# Mutating a minibinder against the alkaline shock family protein YloU

Target, YloU from Stackebrandtia endophytica (possibly a single domain of it): MQRGRLAQALRDAVTAVPGVSRLVGSGVVEVAAQFPGGKVPGVDMGGDAPAVYIAVSRLPVAPVAEAALSAAEQAMSAAGDDRRVRIVVADLDVDSLPEQE

Starting minibinder, 93 residues: DERIILDLDMPGGVKLRADIRPEDLNLIVDLILRRGGIEIRHRMRNPSAKAVLETLKHLGMAPISDEVIERFKKVMDRSHKALAALKRAIANQ

Computed backbone of the complex, before any changes:
């Protein structure tokens, strides 16, 4: 199994979802899938299950996260990988929320 | 100077952490919602209780019960009281 191809497929599938504005790879600990020839920021392939870290630009947040999870699940299935995948909404790009950090 | 941290696990997979930073007297509120394969994280700076409740509704994971609202209000009240007490203590030095 080529982790780099799966990480790219996850990125492409999730970023195509309306309301996902970007992947989130920065923070206290960098989240990225790293491979020979590059990295995929915001995709964590290192645990028991891949995780995709996203920023959401639409409210309510949960429907966008659910669509992102469905897209990621489809990418996993297309790659023949039966592991569960997770979506982490790590940032909100929404001007209407109060007191954002 | 020690950080003041108030943690509350609320029903429905909602977690709140209130972190009072003594270096700048800011209240940082972290909201974490987990359900199934989804985790939502949101950080707020110096929010009112109303602002946090409004934000929780916009995250949209599930209806928030009156019990959760009341427990949440108590934690926010304790957090604001702790911040006020810290500000008074520093002003009296």
């Amino acid at each position: 199994m080529q982790r780099g191809r799966l990480a790219q497929a996850l990125r492409d599938a999730v970023t195509a979802v309306p309301g996902v504005s970007r992947l989130v790879g920065s923070g206290v600990v960098e989240v990225a899938a790293q491979f020979p020839g590059g990295k995929v920021p915001g995709v964590d392939m290192g645990g028991d299950a891949p995780a995709v870290y996203i920023a959401v630009s639409r409210l309510p947040v949960a429907p966008v996260a659910e669509a992102a999870l469905s897209a990621a699940e489809q990418a996993m299935s297309a790659a023949g990988d039966d592991r569960r995948v997770r979506i982490v909404v790590a940032d909100l790009d929404v001007d209407s929320l109060p007191e954002q950090e | 100077d020690e950080r003041i941290i108030l943690d509350l696990d609320m029903p429905g997979g909602v977690k709140l952490r209130a972190d009072i930073r003594p270096e700048d007297l800011n209240l940082i509120v972290d909201l974490i919602l987990r359900r199934g394969g989804i985790e939502i994280r949101h950080r707020m700076r110096n929010p009112s209780a109303k602002a946090v409740l409004e934000t929780l509704k916009h995250l949209g994971m599930a209806p928030i019960s009156d019990e959760v609202i009341e427990r949440f209000k108590k934690v926010m009240d304790r957090s604001h009281k702790a911040l006020a007490a810290l500000k008074r203590a520093i002003a009296n030095q």

In the starting model, the binder's strand 4 pairs with the target strand carrying I87, V88 and V89. Binder I38 and I40 face the target helix running from V61 to L69, while the binder's helix 1 lies against target loop residues L59, L97 and P98.

All structures and binding effects here are computed, not measured. Each mutant is compared with the parent sequence, meaning the best design so far, and mutations always refer to the binder.

## Strand 4 and its surroundings

I40N+R45N makes predicted binding far weaker, and the mutant has no reliable placement on the target. In the parent, I40 sits against target V61, A62 and V89, whereas R45 only grazes target E99 and E101. A polar amide probably suits that hydrophobic patch poorly, though either mutation could contribute.

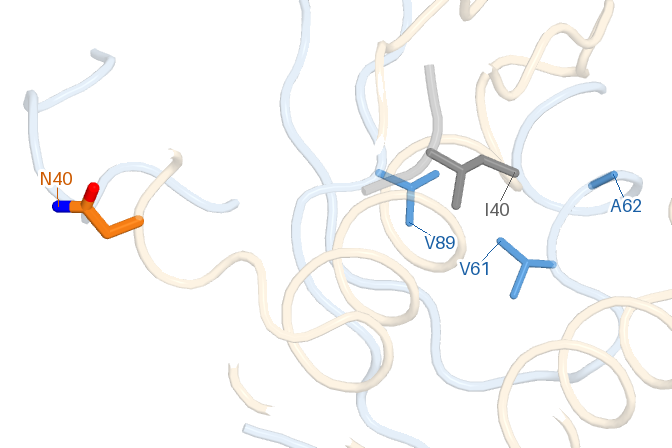
I40N overlaid on the parent's pose near target V61, A62 and V89, with the old side chain gray, the new one orange and target residues blue. Only one of the repeated predictions is pictured each time, with dashes for its possible hydrogen bonds; the text counts only contacts that most of the models share.

With R41F, predicted affinity falls sharply and the binding mode becomes uncertain. R41 lies against target V88 and makes a backbone hydrogen bond with V89. A rigid ring may fit this strand position less well than arginine's flexible chain.

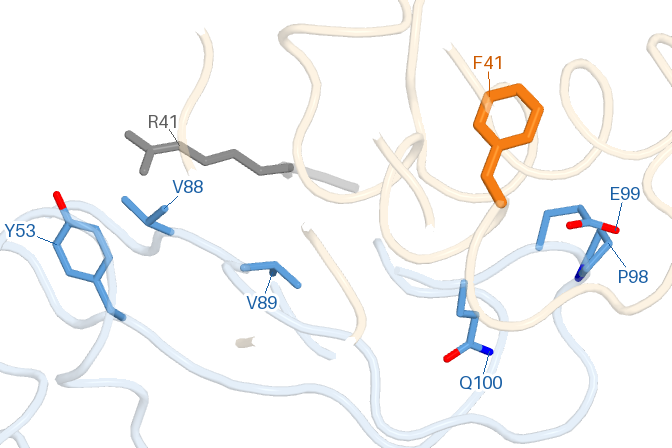
R41F overlaid on the parent's pose, with target Y53, V88 and V89.

E39D+R43L is predicted to weaken binding greatly, leaving no dependable model of the complex. E39 hydrogen-bonds through its backbone to target I87 and V89, and R43 brushes target E99. Aspartate's poor strand propensity could disturb the pairing, and leucine removes a positive charge near an acidic loop.

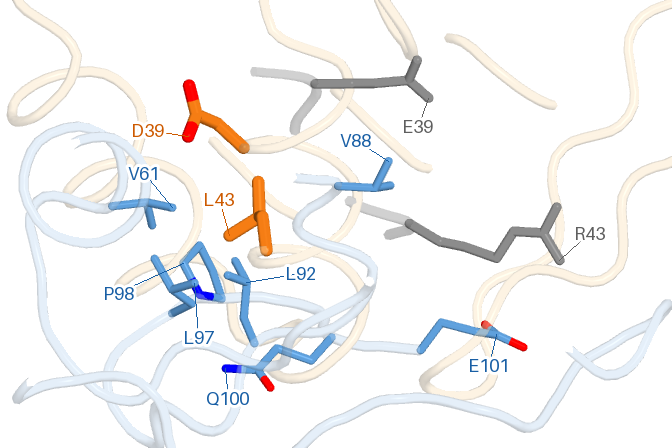
E39D+R43L overlaid on the parent's pose, near target V88, L92 and E101.

Predicted binding is also much weaker for P47R+T55I, which cannot be docked with confidence. Loop residue P47 has no steady target contact, and T55 in helix 1 only skims target L97 and P98, so the contacts do not explain the loss.

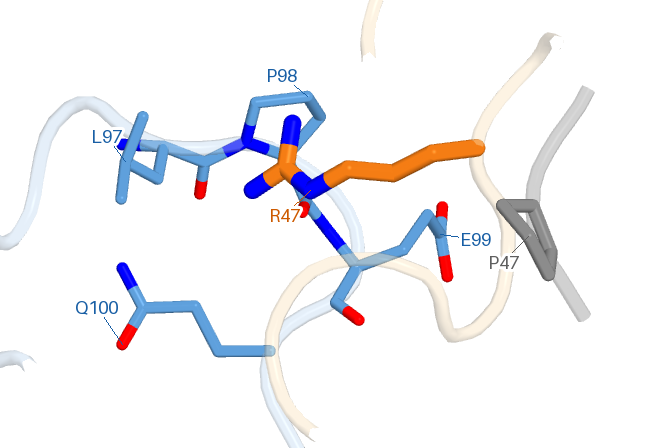
P47R overlaid on the parent's pose, beside target L97 through Q100.

For E39L+R41K, predicted affinity drops steeply and no clear pose emerges. Both positions pair with the target strand through their backbones. Lysine keeps the charge of R41, but with E39 also replaced, we cannot tell whether it is tolerated.

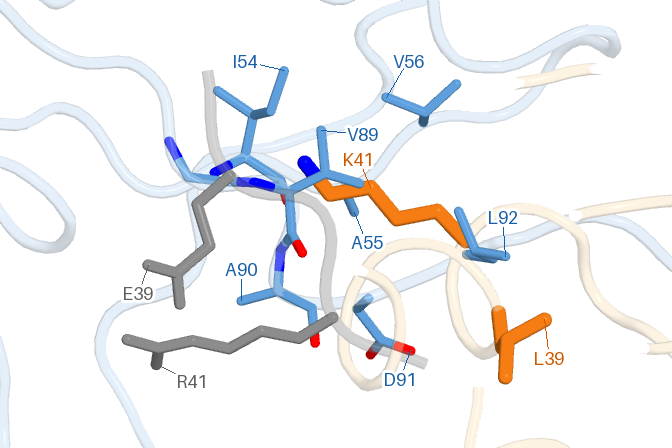
E39L+R41K overlaid on the parent's pose, along target V88 through L92.

E39L+A51L gives far weaker predicted binding, again without a trustworthy pose. Besides changing the strand, it enlarges A51, a helix 1 residue resting on target P98. Leucine might crowd that proline, but E39L could equally be responsible.

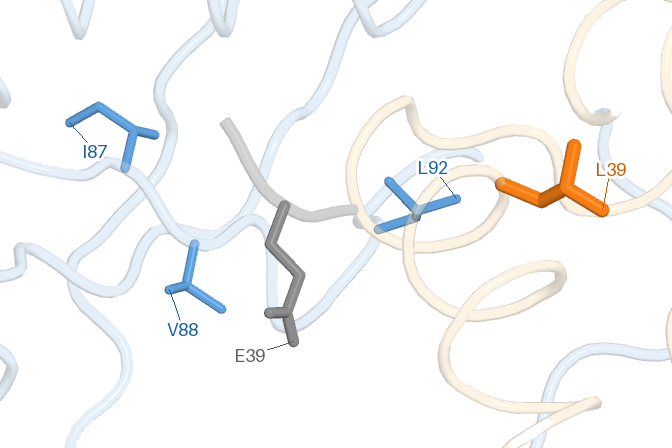
E39L overlaid on the parent's pose, near target I87, V88 and L92.

E39I+I40L is predicted to weaken binding severely, and its position on the target is unresolved. Leucine is as hydrophobic as I40 but branches differently, which could alter the fit against target V61 and V89. The accompanying loss of glutamate prevents a firm assignment.

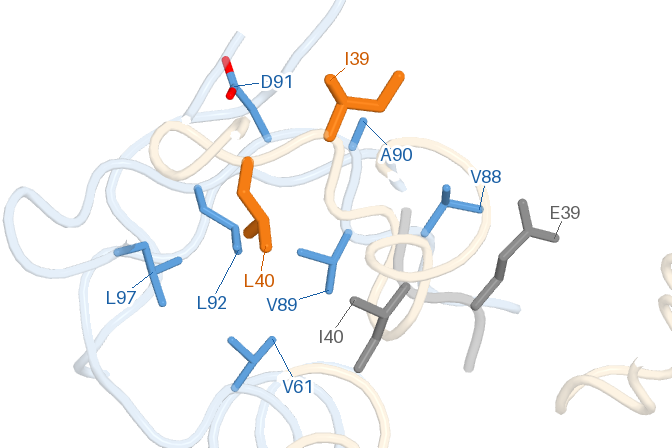
E39I+I40L overlaid on the parent's pose, near target V61, V88 and V89.

## Helix 1 and the loop after it

Predicted affinity falls a long way with A51P+M61Y, which has no convincing bound arrangement. Proline may distort helix 1 where A51 meets target P98. Tyrosine, meanwhile, puts a ring where binder M61 lightly touches target A62.

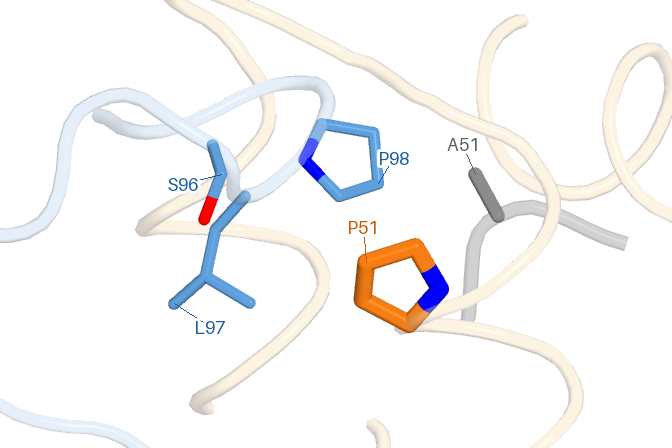
A51P overlaid on the parent's pose, beside target S96, L97 and P98.

G60L alone makes predicted binding much weaker, with no reliable pose. Binder G60 sits just after the helix, in faint contact with target P60 and A62. Glycine in such places often adopts backbone angles that leucine disfavors, a plausible cause here.

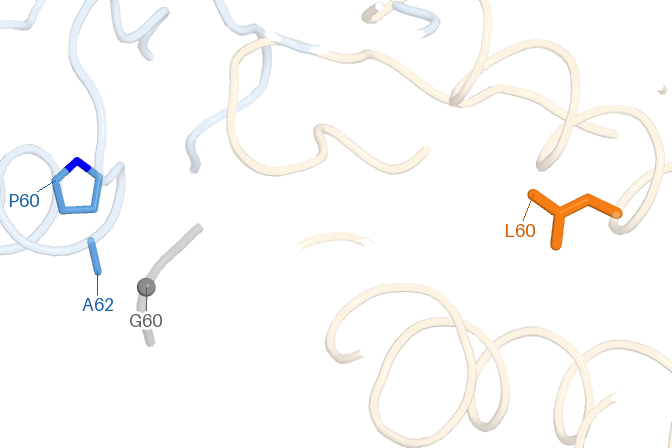
G60L overlaid on the parent's pose, next to target P60 and A62.

I32T+H58N is predicted to strengthen binding, and this mutant becomes the parent sequence. Position 32, in strand 3, has no steady target contact before or after. N58 does what H58 did, lying against target L59 and L97 and hydrogen-bonding through its backbone to target V61. Binder I38 gains contact with target A62, but the contacts change too little to explain the gain or credit either mutation.

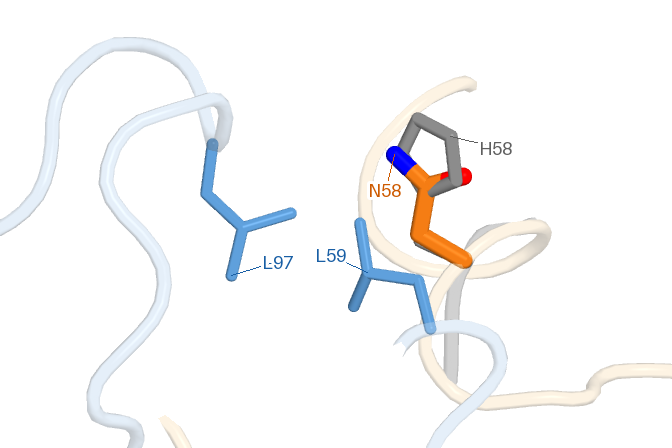
H58N with target L59 and L97.

## Strands 3 and 4 and the neighboring helix

With E39R+N46Q, predicted binding is far weaker. R39 keeps the backbone bonds to target I87 and V89, and loop position 46 stays off the interface. However, binder R41 loses both its contact with target V88 and its backbone bond to V89, and binder I38 leaves target A62. Reversing the charge near binder R41 and target R86 may unsettle the paired strands.

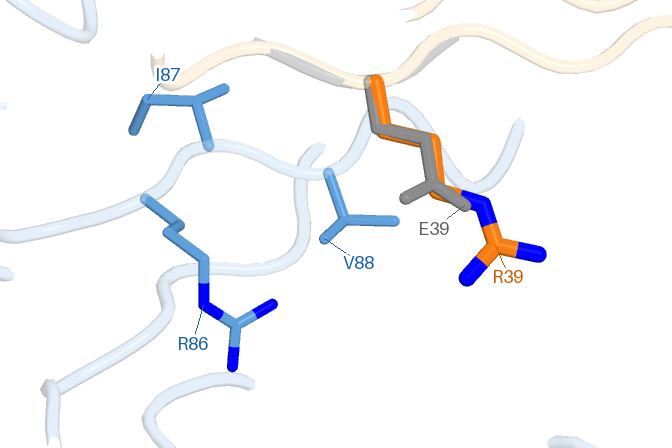
E39R with target R86, I87 and V88.

R35Q lowers predicted affinity. In the current parent, R35 in strand 3 forms a salt bridge with target E66. Neutral glutamine makes no steady target contact, and binder I38 again loses target A62. Since this is a single mutation, it is good evidence that the charge pair helps.

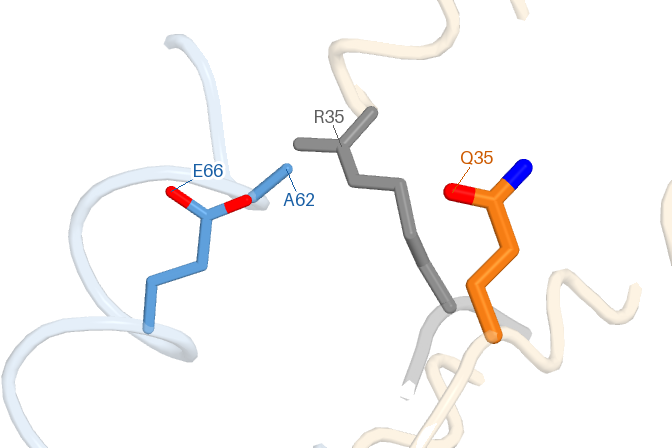
R35Q with target A62 and E66.

M44H+T55K is predicted to weaken binding considerably. H44 gives up methionine's light contacts with target P98 and E101, while K55 grazes target L92 instead of P98. The losses spread: binder N58 leaves target L97, binder L59 leaves target V61, and binder I38 leaves target A62. A long, charged side chain at 55 may displace the helix from this nonpolar surface, although M44H is not ruled out.

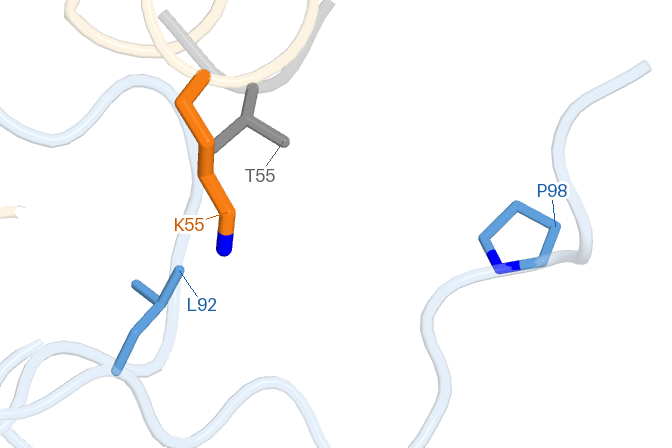
T55K with target L92 and P98.

Predicted affinity falls heavily for R43L+M44F. R43 lies against target E101 in this parent, and M44 brushes target P98 and E101. Neither replacement holds a steady contact, and binder I38 loses target A62. The target's acidic tail probably has little to offer these hydrophobic side chains.

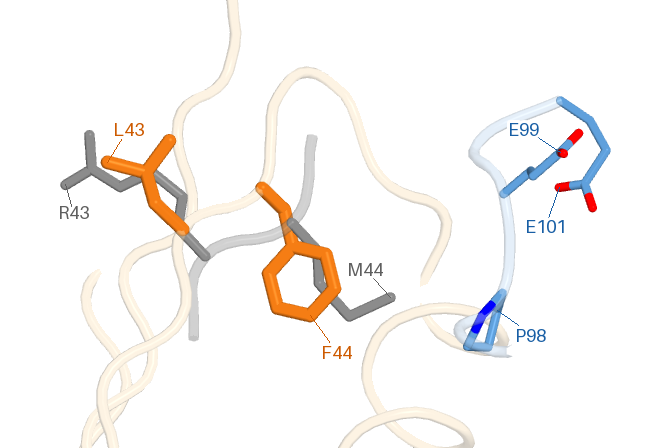
R43L+M44F with target P98, E99 and E101.

H42Y+K57L yields much weaker predicted binding. Y42 keeps histidine's contacts with target L92 and Q100, adds L97 and hydrogen-bonds to the backbone of target P98. Position 57 only skims target P60 either way, and binder I38 loses target A62. These contacts do not account for the drop, a reminder that touching more of the target need not help.

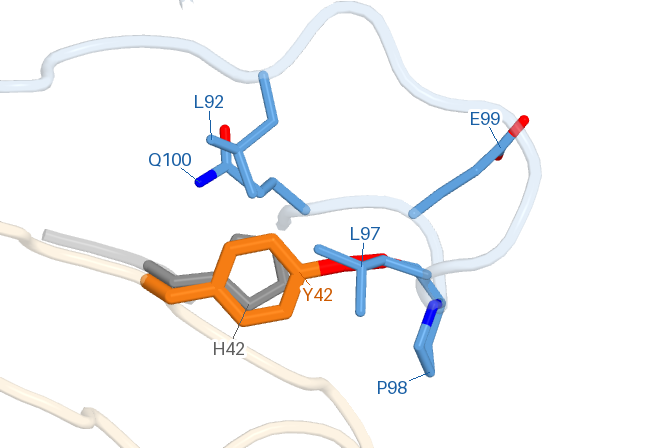
H42Y with target L92, L97, P98 and Q100.

## The loop at position 60 and the strand beside it

G60N is predicted to strengthen binding and joins I32T+H58N in the parent sequence. Where glycine only brushed the target, N60 rests against target P60. Binder M61 now settles against target A62, which binder I38 and I40 no longer contact. Asparagine adopts glycine-like backbone angles more readily than leucine does, so it may preserve the turn while adding a contact.

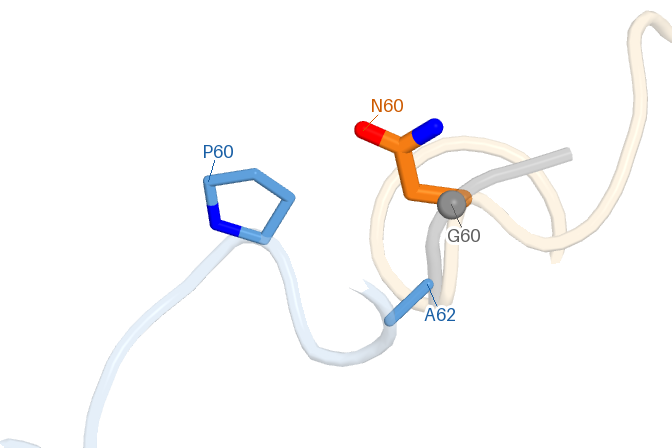
G60N with target P60 and A62.

With H42L, predicted binding is far weaker. Leucine extends its reach from target L92 to V89, A90 and D91, and binder E39 gains contact with target V88 and a salt bridge to R86. But binder R41 now sits near that same positive R86, the salt bridge from binder R35 to target E66 breaks, and binder I40 and N58 lose target V61 and L97, respectively. The binder seems to shift, trading its established fit for a poorer one.

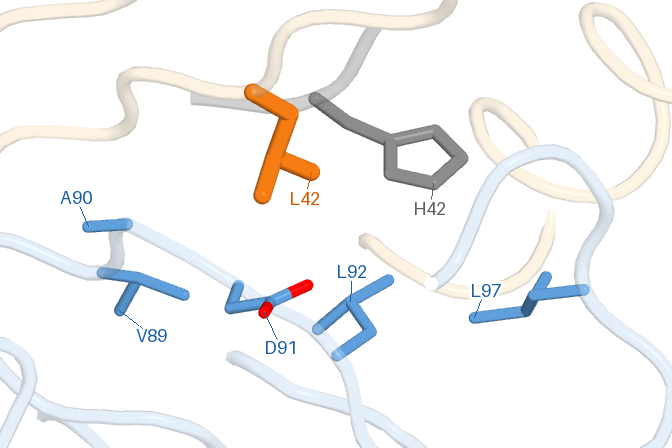
H42L with target V89, A90, D91 and L92.

Predicted affinity falls with N58F+N60S. F58 keeps target L59 and L97 and adds P98, but loses the backbone bond to target V61. S60 lets go of target P60 and only grazes A62. The backbone bond from binder L59 to target A62 also disappears, as does the R35 salt bridge with target E66. Extra hydrophobic contact apparently does not make up for these losses, though the mutations cannot be separated.

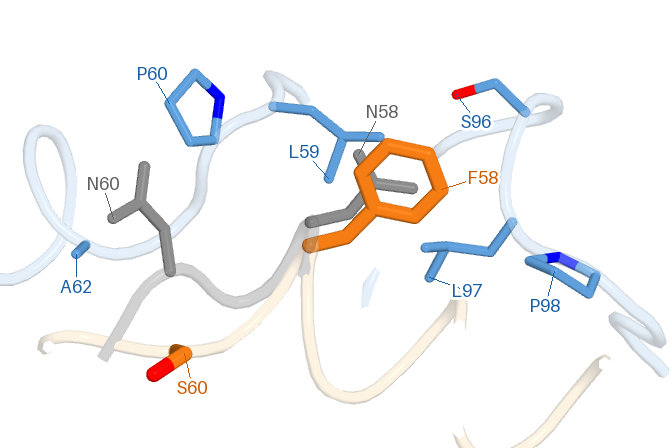
N58F+N60S with target L59, P60, A62, L97 and P98.

E39Y+I40V is predicted to weaken binding substantially. Y39 retains the backbone pairing and lies against target V88, which binder R41 stops touching. The shorter V40 still reaches target V89 but no longer V61. Either the ring displacing R41 or an underfilled hydrophobic patch could be at fault.

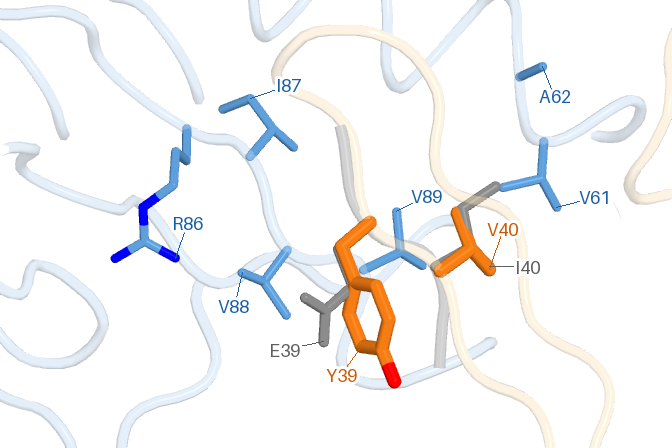
E39Y+I40V with target V61, R86, V88 and V89.

## What the target wants from a binder

The best design is I32T+H58N+G60N, with a confidently modelled interface and far stronger predicted binding than the start.

Its sequence: DERIILDLDMPGGVKLRADIRPEDLNLIVDLTLRRGGIEIRHRMRNPSAKAVLETLKNLNMAPISDEVIERFKKVMDRSHKALAALKRAIANQ

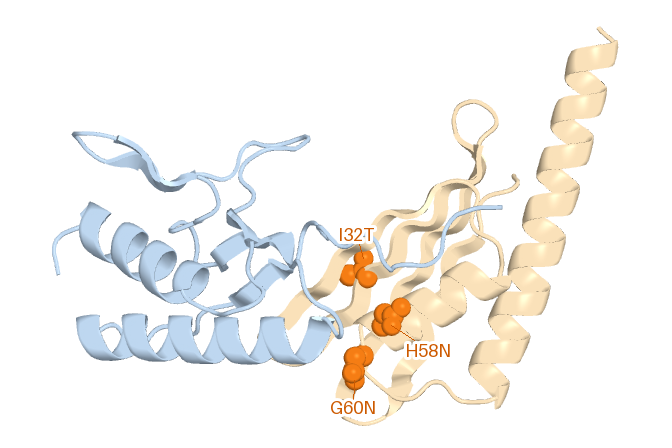
The final complex, with the target pale blue, the binder pale orange and side chains that differ from the start as orange spheres.

The predictions favor an intact strand pairing, with the backbones of binder G37, E39 and R41 bonded to target I87 and V89. Hydrophobic side chains belong beside it: binder I38 against target A65, E66 and L69, and binder I40 against target V61 and V89. Keep arginine at 41, histidine at 42 against target L92, and the positive R35 opposite target E66. Every mutant replacing E39 or I40 has much weaker predicted binding, although none tests either change alone.

At the end of helix 1, the predictions favor backbone bonds from binder N58 and L59 to target V61 and A62. Compact, polar asparagine suits position 60 against target P60, with binder M61 covering target A62. Asparagine also fits at 58, though its benefit is not separated from I32T.

Avoid phenylalanine at 41, leucine at 42 or 60, and loss of the charge at 35. Be wary, too, of hydrophobic substitutions that add local contacts while disturbing the backbone bonds or the salt bridge to target E66.